The target is ribokinase from Klebsiella: MRVYVTGNITVDETWSIPDIPKKGASIHGVKVSQDIGGKGANQAIILSRCGIETRLIAATGNDSNGAWIRQQIKNEPLTLLPDGHFNQHSDTSIILNSADGDNAIITNYGGGRYIQPG

The starting binder is a nanobody, numbered sequentially along its chain: DVQLVESGGGLVHPGGSLRLSCAASGRTSSLNLMGWFRQAPGKDREFVAAIMLDDGTIYYADSVQGRFTISRDNDKNSVYLQMNSLKPEDTAVYYCAAVSLGGNRFRLDYDFYWGRGTQVTVSS

This is the structural model for those sequences.
Amino acid sequence: MRVYVTGNITVDETWSIPDIPKKGASIHGVKVSQDIGGKGANQAIILSRCGIETRLIAATGNDSNGAWIRQQIKNEPLTLLPDGHFNQHSDTSIILNSADGDNAIITNYGGGRYIQPG
Amino acid sequence: DVQLVESGGGLVHPGGSLRLSCAASGRTSSLNLMGWFRQAPGKDREFVAAIMLDDGTIYYADSVQGRFTISRDNDKNSVYLQMNSLKPEDTAVYYCAAVSLGGNRFRLDYDFYWGRGTQVTVSS
């Protein structure tokens, strides 16, 4: 039995900041983490850890972020089916967490947009 | 801190039907998946069906596709498995499973929870 998940896979950078910046502001923030993100990747990882033979159909870029994604996925019991035509950077998100509990997310779409999310 | 309680198992003749229920309690607001697995004597636990709680996407094992239906009651944090056209090969202990993100939605830090199981026996 085999399950296919089509969706995106991203590099998620999480930053701690004092407040969401206003237009033109320059603020100090601290990068606190970097993790695999994306709805397709999260679903595929969950299914594979449940012992389900899982294949993730997701694009990764030809950049250092793409290589990092592929390395992280090797640690999961799933198969990443690469698009052999990665001509763009990988999908990334910058997650800004403010001290008062608000957040904002900046998403930079790249190669992940070539595979329709599930 | 998530507890799962299965019910609805029993003895049924081939071709019959059963409906399994699983109620989740505790910290259920962060659940990402609920589903069903089964284990026959002397065999490994195998996947049956699951529902993703964020978008409702449903997965079935090939052996149950078209015969079993998973559904969810959001108000009661419960999932159900309607099992139709039961075969002797469906005889197993059926386990409810749930997956929860830990306290951080930006990390791949998932907790797995299992019920104690409910016996389903299909025999003449």
């Amino acid at each position: 039995m085999r399950v296919y998940v089509t969706g995106n896979i991203t590099v998620d950078e999480t930053w701690s900041i004092p407040d969401i910046p206003k237009k033109g502001a320059s603020i100090h923030g601290v990068k606190v983490s970097q993790d695999i993100g994306g709805k397709g990747a999260n679903q595929a990882i969950i299914l594979s850890r449940c012992g389900i033979e899982t294949r993730l159909i997701a694009a990764t870029g030809n950049d250092s972020n793409g290589a990092w994604i592929r390395q992280q996925i090797k640690n999961e019991p799933l198969t990443l089916l690469p698009d052999g035509h990665f001509n763009q950077h990988s999908d990334t998100s910058i997650i800004l967490n403010s001290a008062d509990g608000d957040n904002a997310i900046i998403t930079n779409y790249g190669g992940g947009r070539y595979i329709q999310p599930g | 801190d998530v507890q799962l309680v299965e019910s609805g198992g029993g003895l049924v003749h081939p071709g019959g039907s059963l409906r399994l229920s699983c109620a989740a309690s505790g910290r259920t607001s962060s659940l990402n998946l609920m589903g069903w697995f089964r284990q026959a004597p002397g065999k490994d636990r195998e996947f049956v069906a699951a529902i993703m709680l964020d978008d409702g996407t449903i997965y079935y094992a090939d052996s149950v596709q078209g015969r079993f239906t998973i559904s969810r009651d959001n108000d009661k944090n419960s999932v159900y498995l309607q099992m139709n056209s039961l075969k002797p090969e469906d005889t197993a202990v059926y386990y409810c499973a749930a997956v929860s993100l830990g306290g951080n939605r930006f990390r791949l830090d998932y907790d797995f929870y299992w019920g104690r199981g409910t016996q389903v026996t299909v025999s003449s």

All structures and binding outcomes here come from computer prediction, and none has been measured.

The predicted verdict on M52P+F106Y is reduced binding. In the starting design, Met52 in the binder's CDR2 rests against Gln43 and Leu47 of a target helix, while Phe106 in CDR3 only grazes the target's Thr14, Asp35 and Asn97. The variant has no reliable docked position. Proline shortens the side chain and constrains the backbone, making it a plausible culprit, but this pair cannot separate the swaps. The starting design remains the current lead.

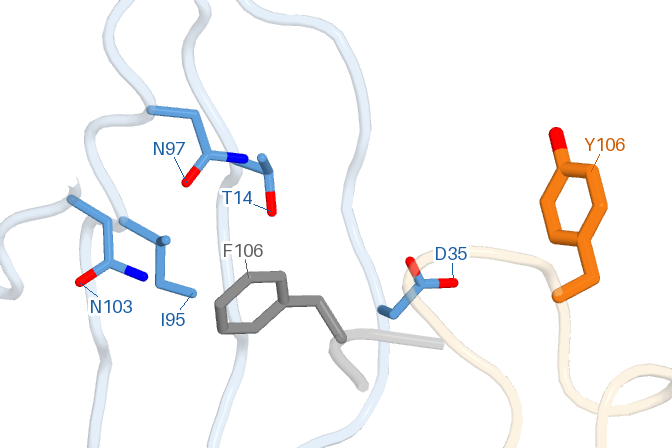
F106Y near the target's Thr14, Asp35 and Asn97, with the variant laid onto the earlier pose, the old side chain gray, the new one orange and target residues blue. Dashes in these pictures mark polar contacts in a single prediction; only those that persist from model to model count as bonds in the text.

Swap in T57V+Y110W and the binder is expected to bind about like the current lead. Val57 in CDR2 gives up threonine's faint touch on the target's Gln43. In CDR3, Trp110 loses tyrosine's hydrogen bond to the target's Asn42 but lies against both Ile46 and Arg49. The broader ring may make up for the lost bond. Neither swap is kept.

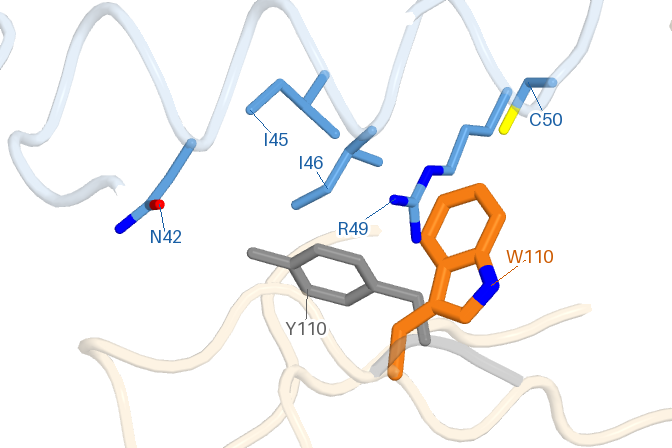
Y110W beside the target's Asn42, Ile46 and Arg49.

The M52H+D55E variant is predicted to bind more weakly than the current lead. Besides replacing Met52, it lengthens the binder's Asp55, which forms a salt bridge with the target's Lys39 and a hydrogen bond with Gln43. No dependable pose emerges. A rigid, polar histidine may suit the target's Leu47 less well than flexible methionine, though the glutamate could also contribute.

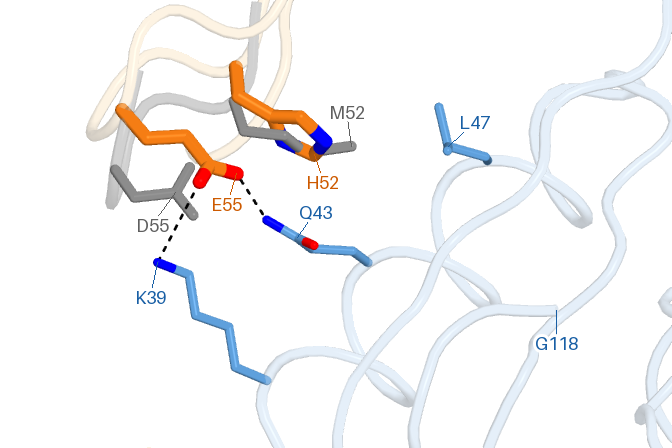
M52H+D55E near the target's Lys39, Gln43 and Leu47.

For Y59E+L108V, the computed verdict is reduced binding. Tyr59 in CDR2 covers the target's Val3 and Leu47 and hydrogen-bonds to Gln43. Leu108 in CDR3 sits against the target's Ile45, with a backbone hydrogen bond to Arg49. The variant cannot be placed with confidence. Putting a charge against two hydrophobic side chains is probably costly, although the shorter valine may share the blame.

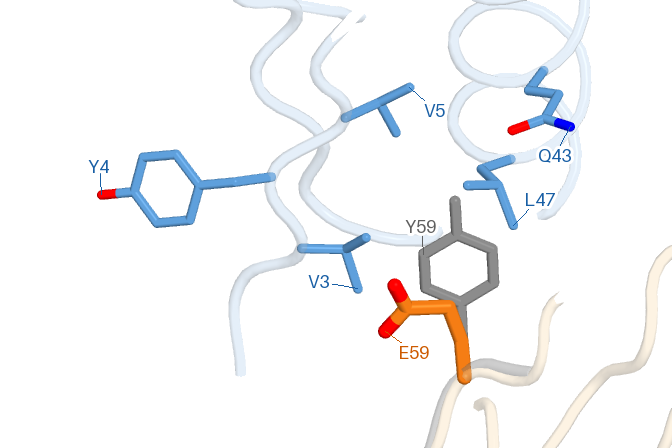
Y59E near the target's Val3, Gln43 and Leu47, with the variant laid onto the earlier pose.

Swap in F106Y alone and the modelled binding stays about level with the current lead. The binder's Tyr106 only skims the target's Val32, Ser33 and Asp35, so its added hydroxyl finds no firm partner. The swap is not kept, but its neutrality points to the proline as the likely problem in M52P+F106Y.

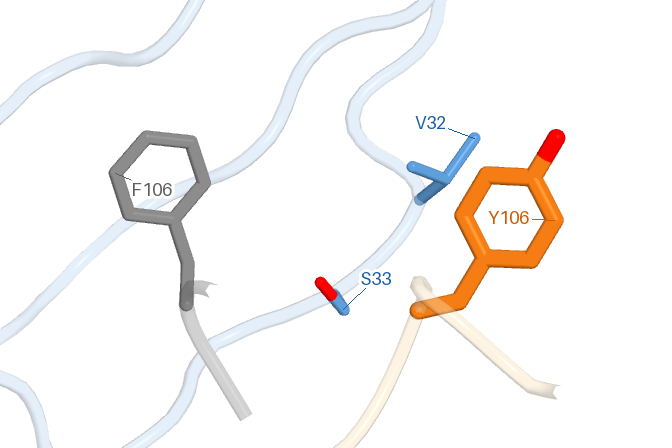
F106Y near the target's Val32 and Ser33, with the old binder laid onto the new pose.

The L108R variant is predicted to bind more strongly than the current lead. The binder's residue 108 leaves the target's Ile45 and Arg49 for the neighboring strands, where arginine forms a salt bridge with Asp12, leans on Asp35 and hydrogen-bonds to the Ile36 backbone. A long, positive side chain seems well matched to this acidic patch.

Elsewhere, the binder's Arg107 loses contact with the target's Asp35, but its Asp109 and Tyr110 engage the target's Arg49, and its Asp62 meets Met1. As the only swap, L108R earns the credit, and this variant becomes the current lead.

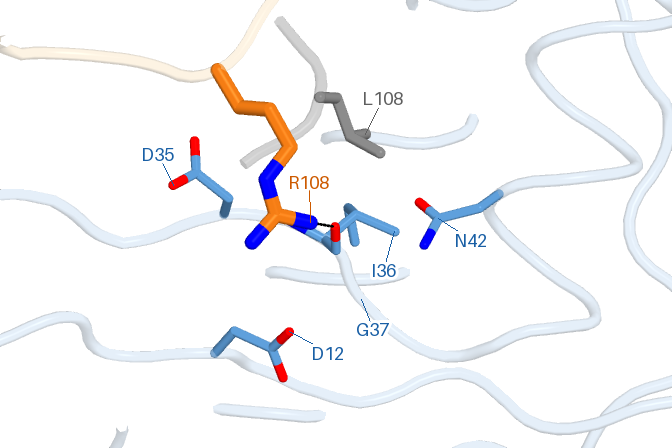
L108R near the target's Asp12, Asp35 and Ile36, with the old binder laid onto the new pose.

The predicted verdict on G103R+F106G is improved binding. In CDR3, Gly103 has no lasting contact, whereas Arg103 hydrogen-bonds to the target's Thr14. Gly106 brushes the target's Val32 and Ser33 just as phenylalanine does, suggesting that the ring contributes little. The gain comes even though the binder's Asp55 loses its salt bridge to the target's Lys39. Added reach, a freer loop or both could be responsible, and both swaps enter the current lead.

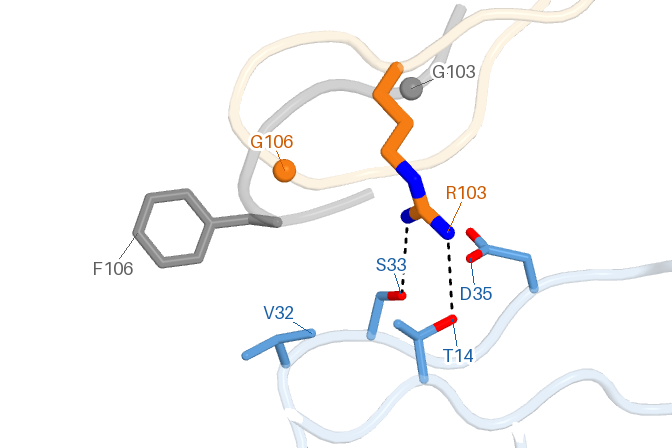
G103R+F106G near the target's Thr14, Val32, Ser33 and Asp35.

Swap in S30I and the binder is expected to perform much like the current lead. Neither serine nor isoleucine at this CDR1 position holds a contact with the target, so the added hydrophobic surface apparently has nothing to cover. Ser30 stays.

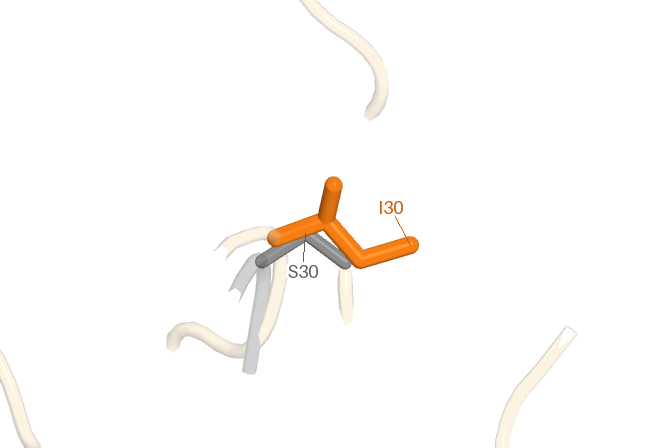
S30I, with no target residue close enough to be drawn.

The R108A+Y110F variant is expected to show weaker binding than the current lead. The binder's Ala108 keeps a backbone hydrogen bond and contact with the target's Asp35, but cannot form the salt bridge to Asp12. Phe110 stays on the target's Ile45 and Ile46 but lacks the hydroxyl that bonds to Asn42. The binder's Arg103 also lets go of the target's Thr14. Losing the charge is a reasonable explanation, though the pair does not isolate it.

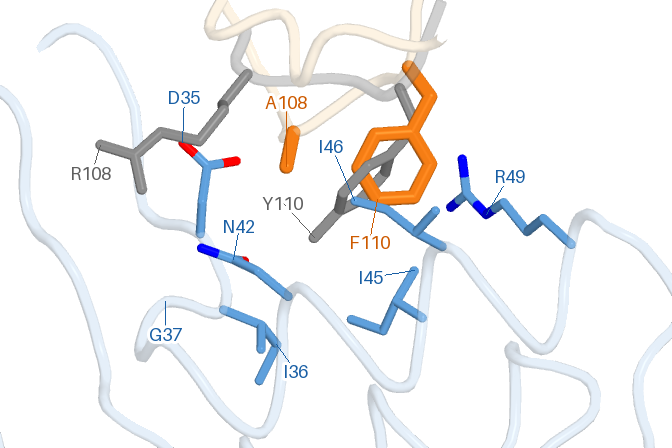
R108A+Y110F near the target's Asp35, Asn42, Ile45 and Ile46.

For G102R+Y110F, the modelled verdict is reduced binding. Arg102 in CDR3 finds no regular partner, and Phe110 again gives up the target's Asn42. The binder's Arg103 and Arg108 gain salt bridges to the target's Asp12 and Asp35 respectively, while bonds to Thr14 and the Met1 backbone disappear. These mixed changes do not clearly explain the drop, and the current lead stands.

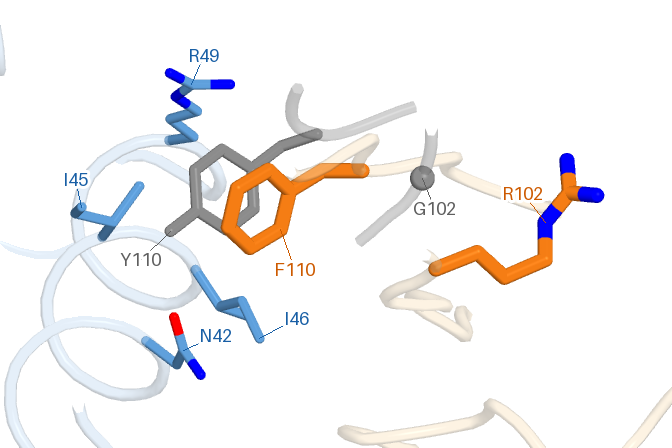
Y110F, from G102R+Y110F, beside the target's Asn42, Ile45 and Ile46.

Swap in Y110F+D111R and the binder is predicted to end up stronger. The binder's Phe110 now lies against the target's Ile46 and Arg49, and its Leu101 gains contact with Ile46. The salt bridge to the target's Asp12 passes from the binder's Arg108 to its Arg103.

Residue 111 in CDR3 has no persistent target contact as either aspartate or arginine, so any effect is probably indirect, through loop shape or overall charge. Y110F also appears in two variants predicted to be weaker, which makes D111R a tempting explanation, but neither swap is tested alone. Both are carried into the current lead.

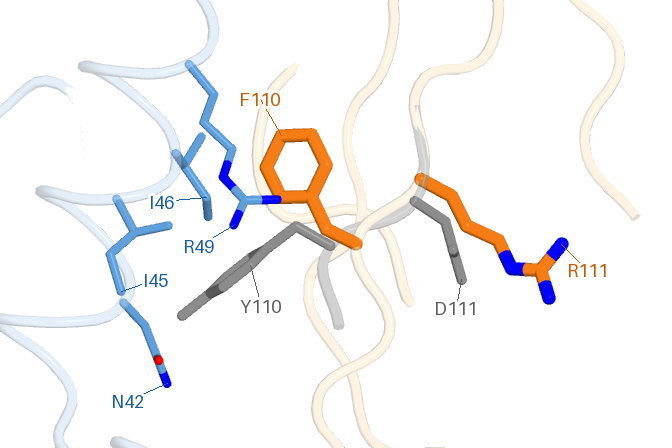
Y110F, from Y110F+D111R, beside the target's Asn42, Ile46 and Arg49.

The N32R+L33S variant is expected to bind more weakly than the current lead. Asn32 and Leu33 in CDR1 both press against the target's Ile46, and their replacements hardly reach it. The binder's Leu101 also loses its hold on the target's Asn42 and Ile46. New salt bridges elsewhere apparently cannot compensate for uncovering this hydrophobic spot.

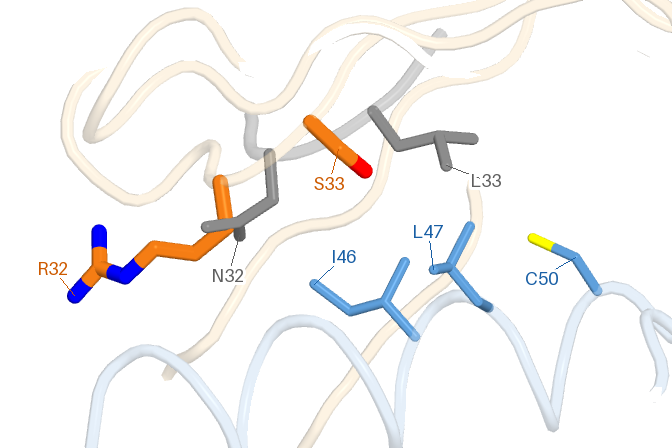
N32R+L33S near the target's Ile46, Leu47 and Cys50.

The computed verdict on Y59W+V99D is sharply reduced binding. The binder's Tyr59 covers the target's Val3 and Leu47, and Val99 in CDR3 touches Ile46. With both replaced, no credible pose is found. Aspartate would put a charge against the hydrophobic Ile46, and tryptophan may be too bulky for tyrosine's place. Either could account for the loss.

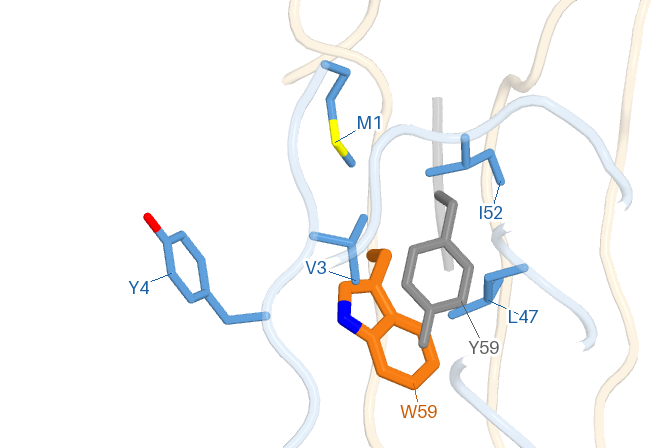
Y59W, from Y59W+V99D, near the target's Val3, Leu47 and Ile52.

Swap in R108V+F112V and the binder is predicted to end up weaker. In the current lead, Arg108 holds the target's Asp35 through a salt bridge and a backbone hydrogen bond and rests on Ile36. Valine loses all of this and only grazes the target's Arg49. In the same loop, Val112 abandons phenylalanine's contacts with the target's Arg49 and Cys50, and the binder's framework Phe37 also leaves Cys50. Both valines seem too short for these sites.

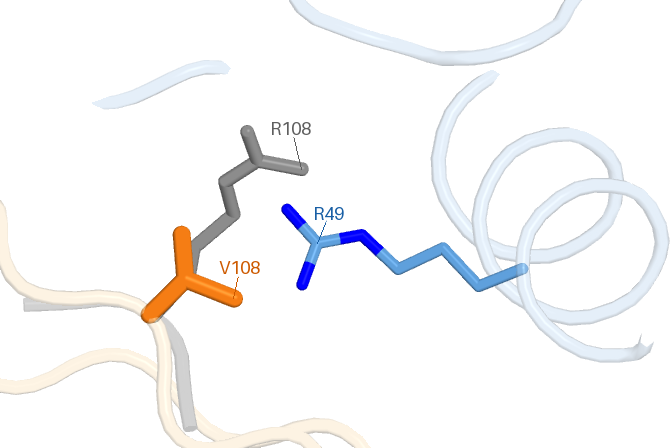
R108V, from R108V+F112V, near the target's Arg49, with the old binder laid onto the new pose.

The D55E+Y59K variant is predicted to bind far more weakly than the current lead. The binder's Glu55 preserves the hydrogen bond to the target's Gln43, although the neighboring Asp54 loses its own. Lys59 still touches the target's Val3 but no longer covers Leu47. A slender, charged chain is probably a poor substitute for a ring on this hydrophobic surface, though the glutamate is not cleared.

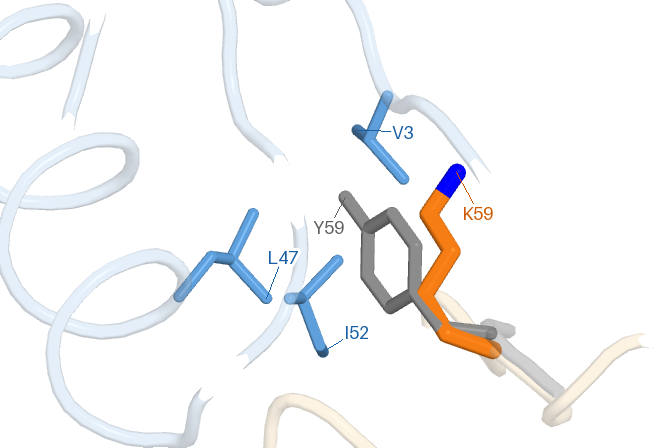
Y59K, from D55E+Y59K, near the target's Val3, Leu47 and Ile52.

For G106A+F112G, the predicted verdict is greatly reduced binding. The binder's Ala106 loses glycine's backbone hydrogen bond to the target's Ser33, and Gly112 has no side chain to lay against Arg49 and Cys50. The pose shifts, breaking the salt bridge from the binder's Arg103 to the target's Asp12 and bringing the binder's Arg107 near the like-charged Arg49. Removing the ring at 112 may release an anchor, though alanine could also disturb the loop.

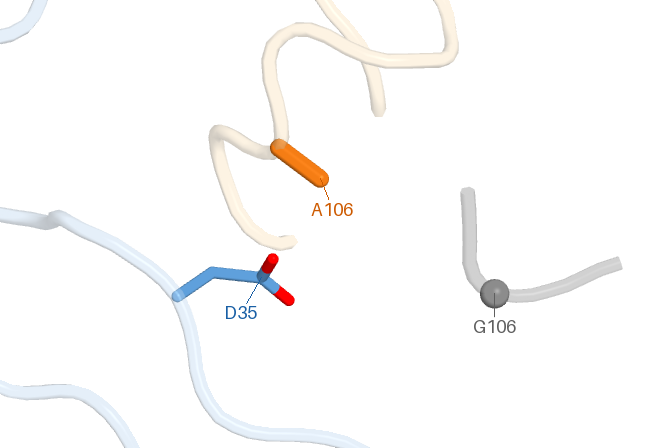
G106A, from G106A+F112G, near the target's Asp35, with the old binder laid onto the new pose.

Swap in D54E+R105I and the modelled binder ends up weaker. Glu54 in CDR2 trades aspartate's hydrogen bond to the target's Gln43 for a salt bridge with Lys39. Residue 105 in CDR3 is marginal to the interface either way, but the binder's Arg103 loses its bond to the backbone of the target's Ile36. The new salt bridge may be too exposed to repay those losses.

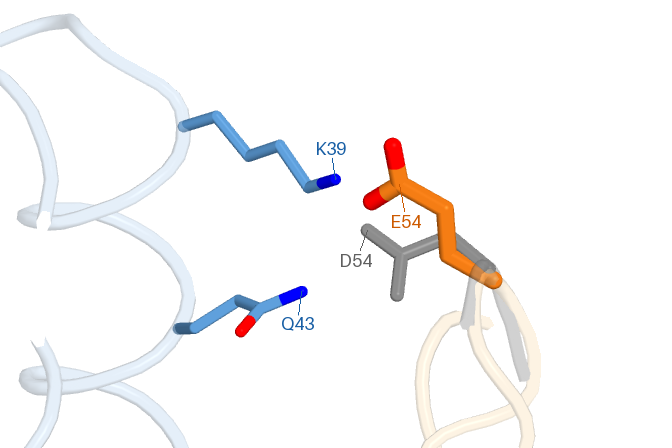
D54E, from D54E+R105I, near the target's Lys39 and Gln43.

The R105K+F110P variant is expected to bind much more weakly than the current lead. The binder's Lys105 loses arginine's light touch on the target's Val32 and Ser33, and Pro110 keeps contact with Arg49 but leaves Ile46. The bond from the binder's Arg103 to the target's Ile36 is again missing. Proline both removes the aromatic ring and restricts the loop, making it the likelier cause, although it is not isolated.

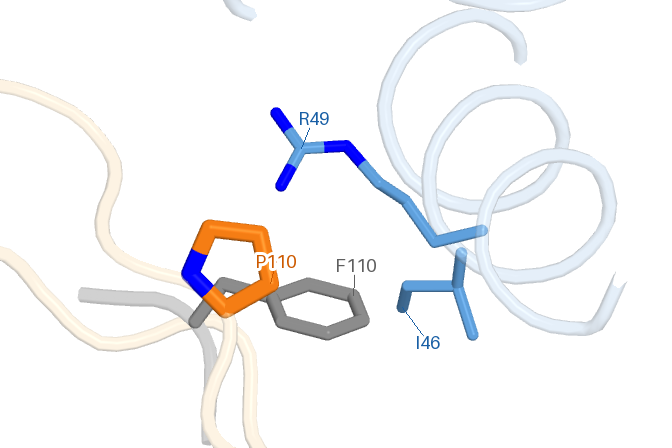
F110P, from R105K+F110P, beside the target's Ile46 and Arg49.

The best design overall carries G103R+F106G+L108R+Y110F+D111R, all in CDR3. It has a confidently modelled interface and is predicted to bind far better than the start.

Its sequence is: DVQLVESGGGLVHPGGSLRLSCAASGRTSSLNLMGWFRQAPGKDREFVAAIMLDDGTIYYADSVQGRFTISRDNDKNSVYLQMNSLKPEDTAVYYCAAVSLGRNRGRRDFRFYWGRGTQVTVSS

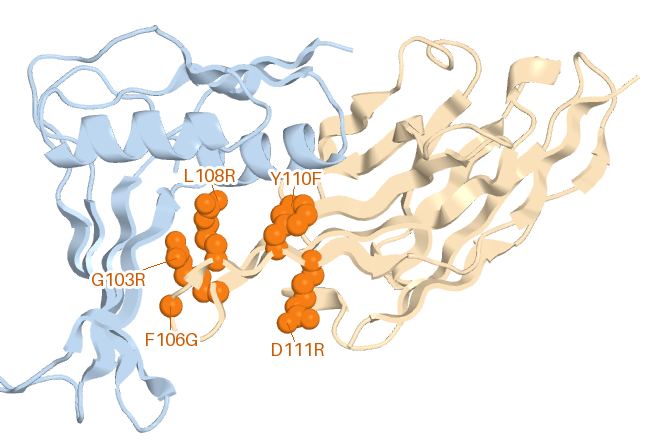
The final complex, with the target pale blue, the binder pale orange and the side chains that differ from the start shown as orange spheres.

The predictions favor a binder that covers the hydrophobic face of the target's helix. The binder's Asn32, Leu33, Met52, Val99, Leu101 and Phe110 surround the target's Ile46, with an aromatic ring at 110 apparently mattering more than a hydroxyl. The binder's Met52 and Tyr59 cover the target's Leu47, Phe112 lies against Arg49 and Cys50, and the framework's Phe37 and Phe47 extend the contact over the target's Cys50, Met1 and Ile52.

Beside that core, the predictions favor long, positive side chains facing the target's acidic strands. The binder's Arg103 pairs with the target's Asp12, and Arg108, the only predicted improvement traced to a single swap, pairs with Asp35. The binder's Gly106 offers its backbone to the target's Ser33, while the short Asp54 and Asp55 hydrogen-bond to Gln43. A salt bridge to the target's Lys39 appears dispensable.

The changes to avoid are inferred from paired swaps and so are less certain. On the binder, the predictions disfavor replacing Met52 or Tyr59, putting charged or small polar residues against the target's Ile46, shortening Arg108 or Phe112, and placing proline at 52 or 110.